# Building a nanobody interface against a DUF2693 domain, one replacement at a time

Target, a DUF2693 domain-containing protein from Bacteroidaceae: MKKQTLGHQPNHVTKEERVENLWKKLIRQETDLSDETIAWMTRRILQLTDYMAYGCALIAYRKQNGEFYMARGTLVYYEAHFHRKYDIEHIRNHVVYWDIEQQGWRTFQIENFLEWKPVVN

Starting binder, a nanobody of 121 residues, numbered straight along the chain: QVQLVESGGRLVQTGGSLRLSCAASGDTFSIITMGWFRQAPGKEREFVAAIFWDTGTTYYADSVAGRFTISRDNAKNTVALQMNSLKPEDTAIYYCAATAIVGDDLLEDYWGQGTQVTVSS

No binding has been measured for anything shown here; the structures and the effects on binding are all computed.

## The site

The starting nanobody is modelled on a patch of the target rich in aromatic and basic residues. Phe82 and His90 sit in helices, His83, Arg84 and Arg92 in loops, and His94, Val96, Trp105, Arg106 and Thr107 in strands.

The binder meets this patch with all three CDRs. From CDR1, Thr33 hydrogen-bonds to target Arg84. From CDR2, Phe52 and Thr55 lie against His90, Asp54 pairs with Arg92, and Tyr59 reaches Asp87. In CDR3, Leu107 covers Phe82, Val96, Trp105 and Thr107, while Asp105 pairs with Arg106. This is our first parent sequence. Each variant is compared with the current parent, and a replacement is kept only if it beats that parent.

## I101T

We begin in CDR3. Ile101 of the binder rests against His94 and Thr107 on the target's strands. The replacement is threonine, which is smaller and more polar.

The variant is predicted to impair binding, so isoleucine stays. The model gives no dependable placement for Thr101. A likely reason is that threonine offers less greasy surface to this spot.

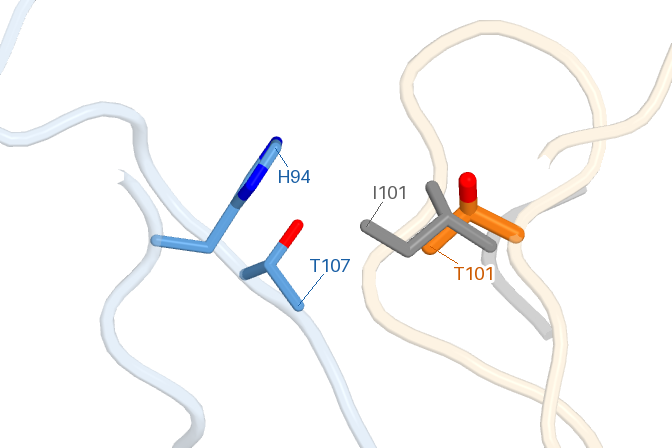
Close-up of I101T laid onto the parent pose, with the old side chain in gray, the new one in orange and target residues His94 and Thr107 in blue. The close-ups each come from a single predicted structure, whose polar contacts are dashed; the description keeps to bonds found in a majority of the models.

## Y59L

Now to CDR2, where the binder's Tyr59 hydrogen-bonds to target Asp87. Leucine replaces it.

This one comes out behind in the prediction, and the parent sequence is unchanged. Leu59 has no reliably modelled contacts. Its side chain cannot hydrogen-bond, so the link to an acidic residue is probably what is missed.

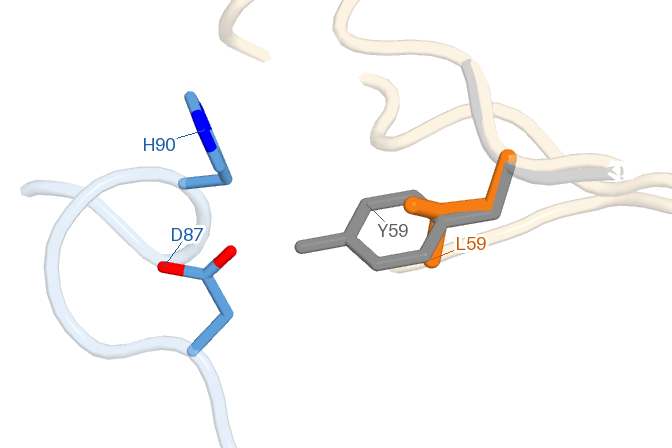
Close-up of Y59L laid onto the parent pose, with target residues Asp87 and His90.

## I101L

Back to position 101, where isoleucine touches target His94 and Thr107. Leucine has the same number of atoms and is just as nonpolar; only the branching differs.

The prediction is a loss, and isoleucine remains. The new side chain cannot be placed with confidence. Since size and polarity barely change, the shape of the side chain may matter here, though the contacts do not prove it.

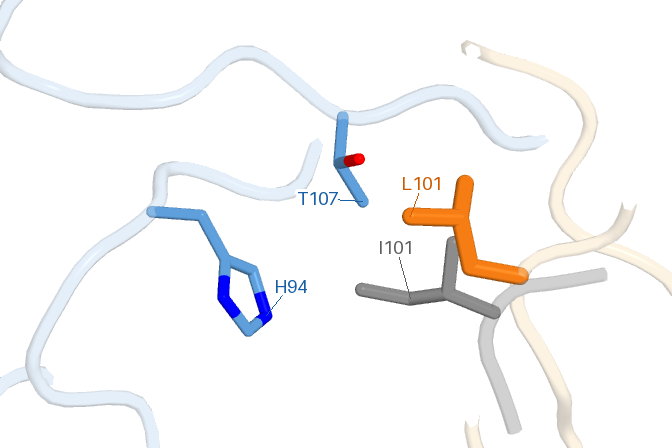
Close-up of I101L, with target residues His94 and Thr107.

## I101F

The same isoleucine, with the same two target neighbours, now gives way to phenylalanine, which is larger and aromatic. Would a ring do well beside a histidine?

The variant is expected to hurt binding, and we keep the parent sequence. Again the model settles on no trustworthy contacts for residue 101. The ring may simply be too bulky for the space.

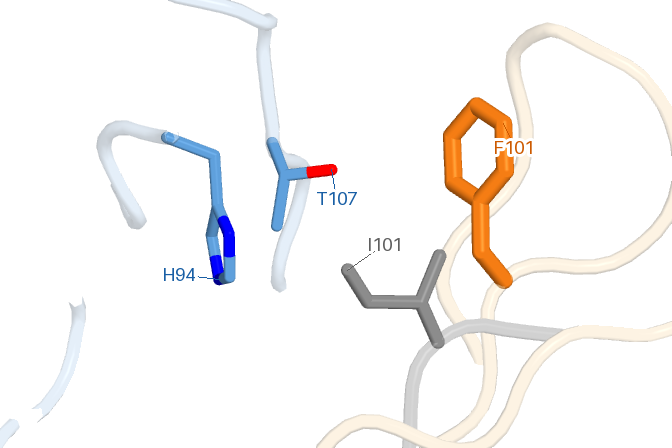
Close-up of I101F, with target residues His94 and Thr107.

## I101K

One more at this position: lysine, long and positively charged, in place of the isoleucine that lies on His94 and Thr107.

It too is predicted to impair binding, so Ile101 stays. Lys101 gets no firm position in the model. A charged group is a poor substitute for a nonpolar one, and target Arg106, also positive, is part of the same surface.

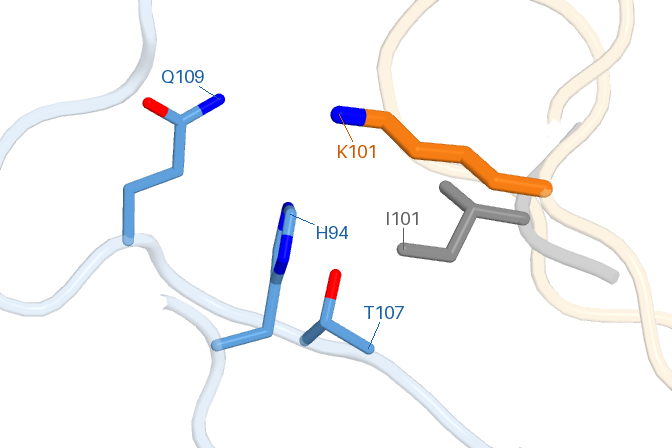
Close-up of I101K laid onto the parent pose, with target residues His94, Thr107 and Gln109.

## Y59R

We return to Tyr59 and its hydrogen bond to target Asp87. This time the replacement is arginine.

The variant comes out ahead in the prediction, and Arg59 is carried forward into a new parent sequence. It forms a salt bridge with Asp87. Opposite charges attract, which probably explains why arginine does well where leucine does not.

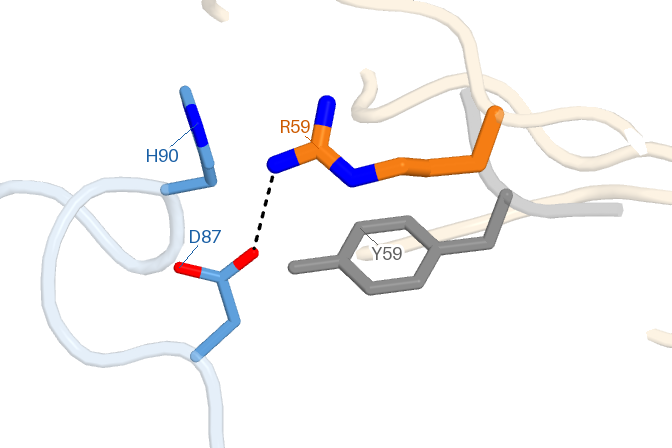
Close-up of Y59R, with target residues Asp87 and His90.

## I32L

In CDR1, the binder's Ile32 sits against Ile91, in a loop of the target. Leucine takes its place in the Arg59 parent.

Binding is predicted to weaken, and isoleucine is retained. No contact of Leu32 is modelled with confidence. The two residues are so alike in size and polarity that the cause may be a matter of shape; the contacts leave it open.

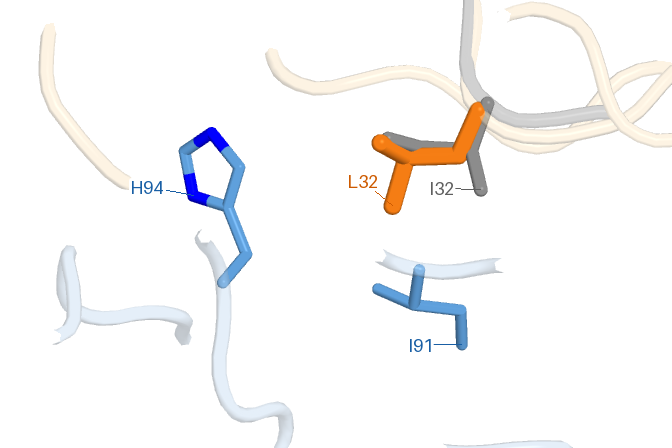
Close-up of I32L, with target residues Ile91 and His94.

## L107T

Leu107, in CDR3, touches more of the target than most binder residues do. Its side chain lies on Phe82, Val96, Trp105 and Thr107, and its backbone pairs with the backbone of Trp105. The replacement is threonine.

The predicted loss is large, and the parent sequence stands. Thr107 of the binder has no settled place in the model. Threonine is smaller and more polar, a probable handicap against so nonpolar a group of neighbours.

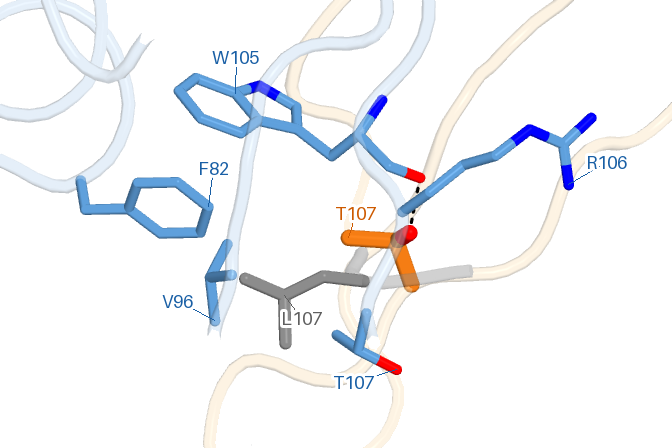
Close-up of L107T, with target residues Phe82, Val96, Trp105, Arg106 and Thr107.

## D109F

Asp109, near the end of CDR3, rests against target Phe82, and in the starting model it also hydrogen-bonds to His81. Phenylalanine replaces it, so a ring could now meet a ring.

The variant falls far behind in the prediction, and aspartate stays. The new ring's position is uncertain. What the replacement surely removes is a negative, hydrogen-bonding group close to a histidine, and that may be the cost.

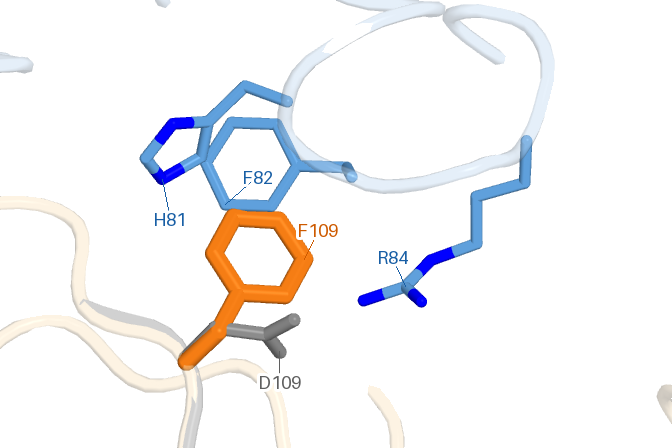
Close-up of D109F laid onto the parent pose, with target residues His81, Phe82 and Arg84.

## I32Y

Position 32 again, where isoleucine touches target Ile91. Tyrosine brings an aromatic ring and a hydroxyl group.

Here the predicted gain is large, and Tyr32 joins Arg59 in the parent sequence. Tyr32 hydrogen-bonds to target Tyr78 and lies on Phe82 and Val96. The whole pose shifts as well: the binder's Thr33 and Phe52 now meet Phe82, and Phe47 meets His83, while Phe52 leaves Asp87 and His90 and Asp54 leaves Arg92. Tyrosine can both stack and hydrogen-bond, which probably suits this aromatic corner, though the shift makes it hard to credit the side chain alone.

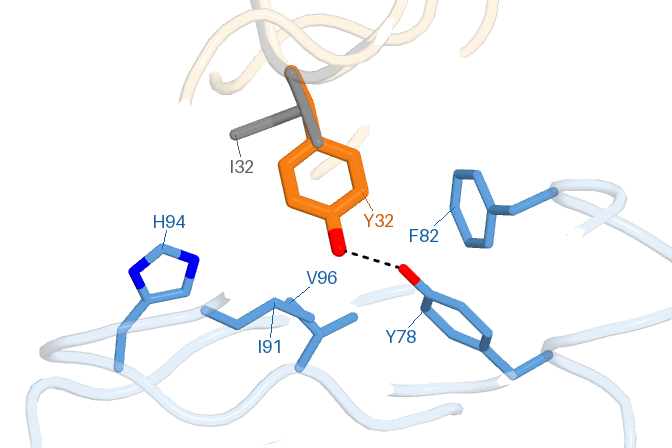
Close-up of I32Y, with the old binder laid onto the new pose and target residues Tyr78, Phe82, Ile91, His94 and Val96.

## T55S

In the new pose, the binder's Thr55, in CDR2, sits against target His90. Serine keeps the hydroxyl and drops a methyl group.

The variant is predicted to impair binding, so threonine stays. Ser55 still touches His90, and the listed contacts do not explain the loss. The missing methyl is the obvious suspect.

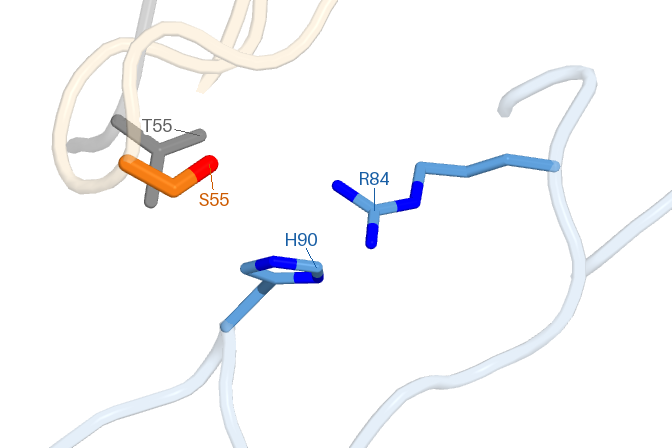
Close-up of T55S, with target residues Arg84 and His90.

## T33E

Thr33, in CDR1, rests on target Phe82, with Arg84 nearby. Glutamate replaces it. Which neighbour will matter more, the ring or the charge?

Binding is expected to suffer badly, and the parent sequence is kept. Glu33 does form a salt bridge with Arg84. Around it, however, Tyr32 and Phe52 lose Phe82, and Phe47 loses His83; Phe52 and Thr57 pick up His90, and Arg59 ends up near Arg84, a like charge. One new salt bridge probably does not repay the lost aromatic contacts.

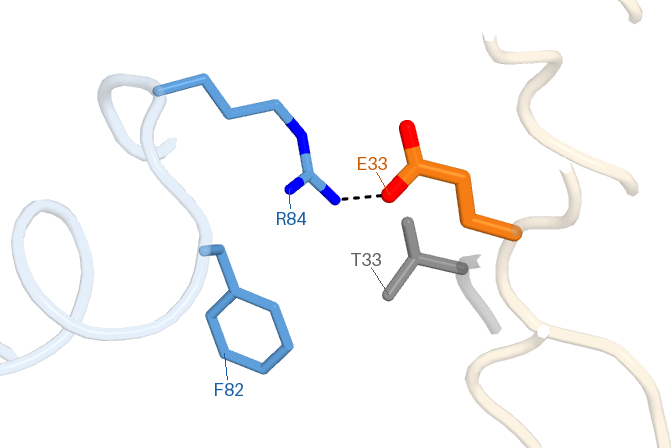
Close-up of T33E, with target residues Phe82 and Arg84.

## L107V

Leu107 now lies on target Val96, Trp105, Arg106 and Thr107, still paired through its backbone with Trp105. Valine is also nonpolar, but one carbon shorter.

The prediction is a heavy loss, and leucine remains. Val107 keeps no lasting contact with the target. Elsewhere the binder's Ile101 touches His94, and Asp104 reaches Lys63 and the backbone of Gln64, which does not make up the difference. Valine is probably too short to fill leucine's place.

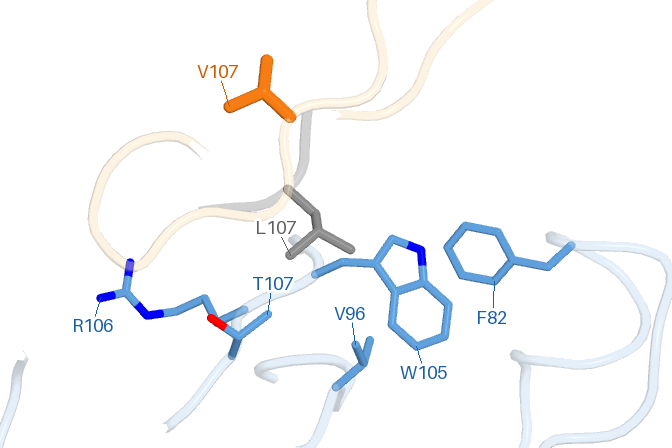
Close-up of L107V, with target residues Phe82, Val96, Trp105, Arg106 and Thr107.

## F52L

Phe52, in CDR2, lies against target Phe82 and Arg84 in the current parent. Leucine replaces the ring with something smaller.

The variant is predicted to improve binding, and Leu52 is carried forward alongside Tyr32 and Arg59. Leu52 itself makes only slight contact with Arg84 and His90. The gains lie around it: Tyr32 reaches His94, Phe37 meets His83, and the backbone of Ala50 hydrogen-bonds to Arg84. Perhaps the smaller side chain lets its neighbours come closer.

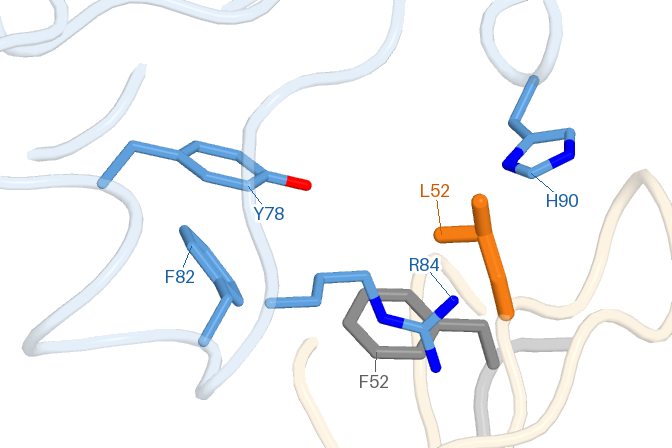
Close-up of F52L, with target residues Tyr78, Phe82, Arg84 and His90.

## T55S in the Leu52 parent

The same replacement meets a new background. Thr55 now touches both His90 and Arg92 of the target.

This time the variant drops far behind in the prediction, and threonine stays. Ser55 hydrogen-bonds to the backbone of His90 and still touches its side chain, but it no longer meets Arg92. Asp54 also leaves Arg92, and the backbone hydrogen bonds from Ala50 and Thr57 to Arg84 disappear. Losing the methyl probably loosens this stretch of CDR2.

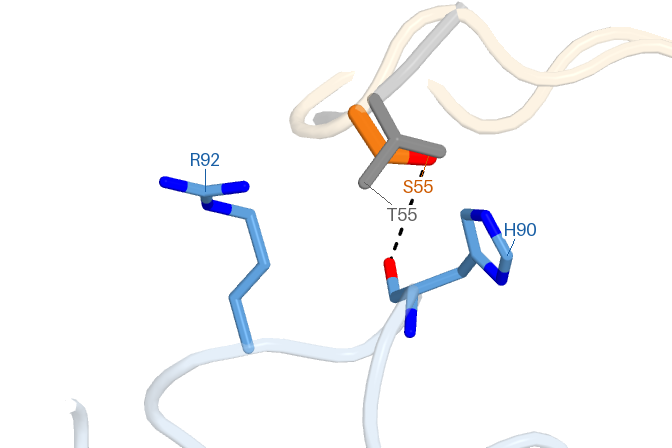
Close-up of T55S in the Leu52 parent, with target residues His90 and Arg92.

## T55L

Thr55, touching His90 and Arg92, is now replaced by leucine, which is larger and has no hydroxyl.

It comes out behind in the prediction, and the parent sequence holds. Leu55 touches the same two residues, and Thr57 even gains a hydrogen bond to Arg84, so the contacts do not account for the result. The lost hydroxyl, or the extra bulk, may be to blame.

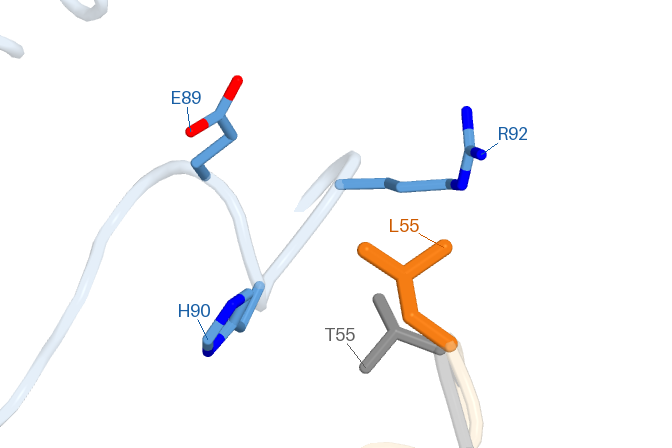
Close-up of T55L, with target residues Glu89, His90 and Arg92.

## The best design

The best design carries I32Y/F52L/Y59R and is predicted to bind far better than the starting nanobody: QVQLVESGGRLVQTGGSLRLSCAASGDTFSIYTMGWFRQAPGKEREFVAAILWDTGTTRYADSVAGRFTISRDNAKNTVALQMNSLKPEDTAIYYCAATAIVGDDLLEDYWGQGTQVTVSS

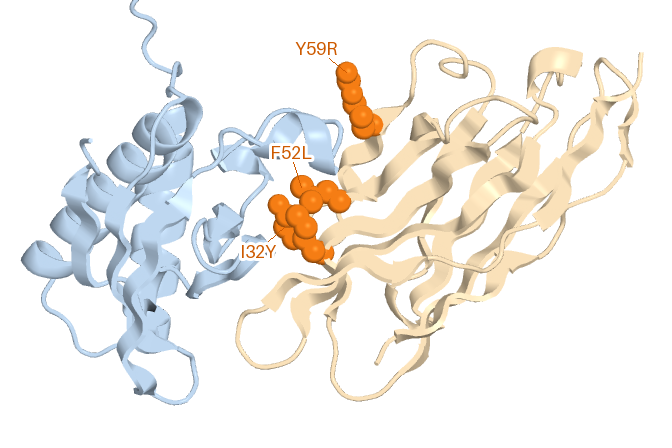
The whole complex, with the target in pale blue, the binder in pale orange and the side chains that differ from the start as orange spheres.

## What this target wants from a binder

The predictions favor an aromatic residue that can also hydrogen-bond at position 32, where tyrosine meets Tyr78, Phe82, His94 and Val96. Leucine does not serve there.

In CDR3, they favor keeping Leu107 against Val96, Trp105, Arg106 and Thr107; both a shorter and a more polar side chain cost a great deal. Ile101 is also best left alone, since polar, charged, aromatic and even leucine replacements all fall behind. Asp109, beside His81, should keep its acidic group rather than become a ring.

In CDR2, threonine suits position 55, by His90 and Arg92, better than serine or leucine, perhaps because it has both a methyl and a hydroxyl. Position 52 favors leucine over phenylalanine, apparently through its neighbours. Arginine is favored at 59, with a caveat: it was tested when it paired with Asp87, whereas in the best design it meets His83 and Arg84 instead.

Finally, be wary of buying a salt bridge at the expense of aromatic contacts. Glutamate at 33 reaches Arg84, yet the prediction turns sharply against it.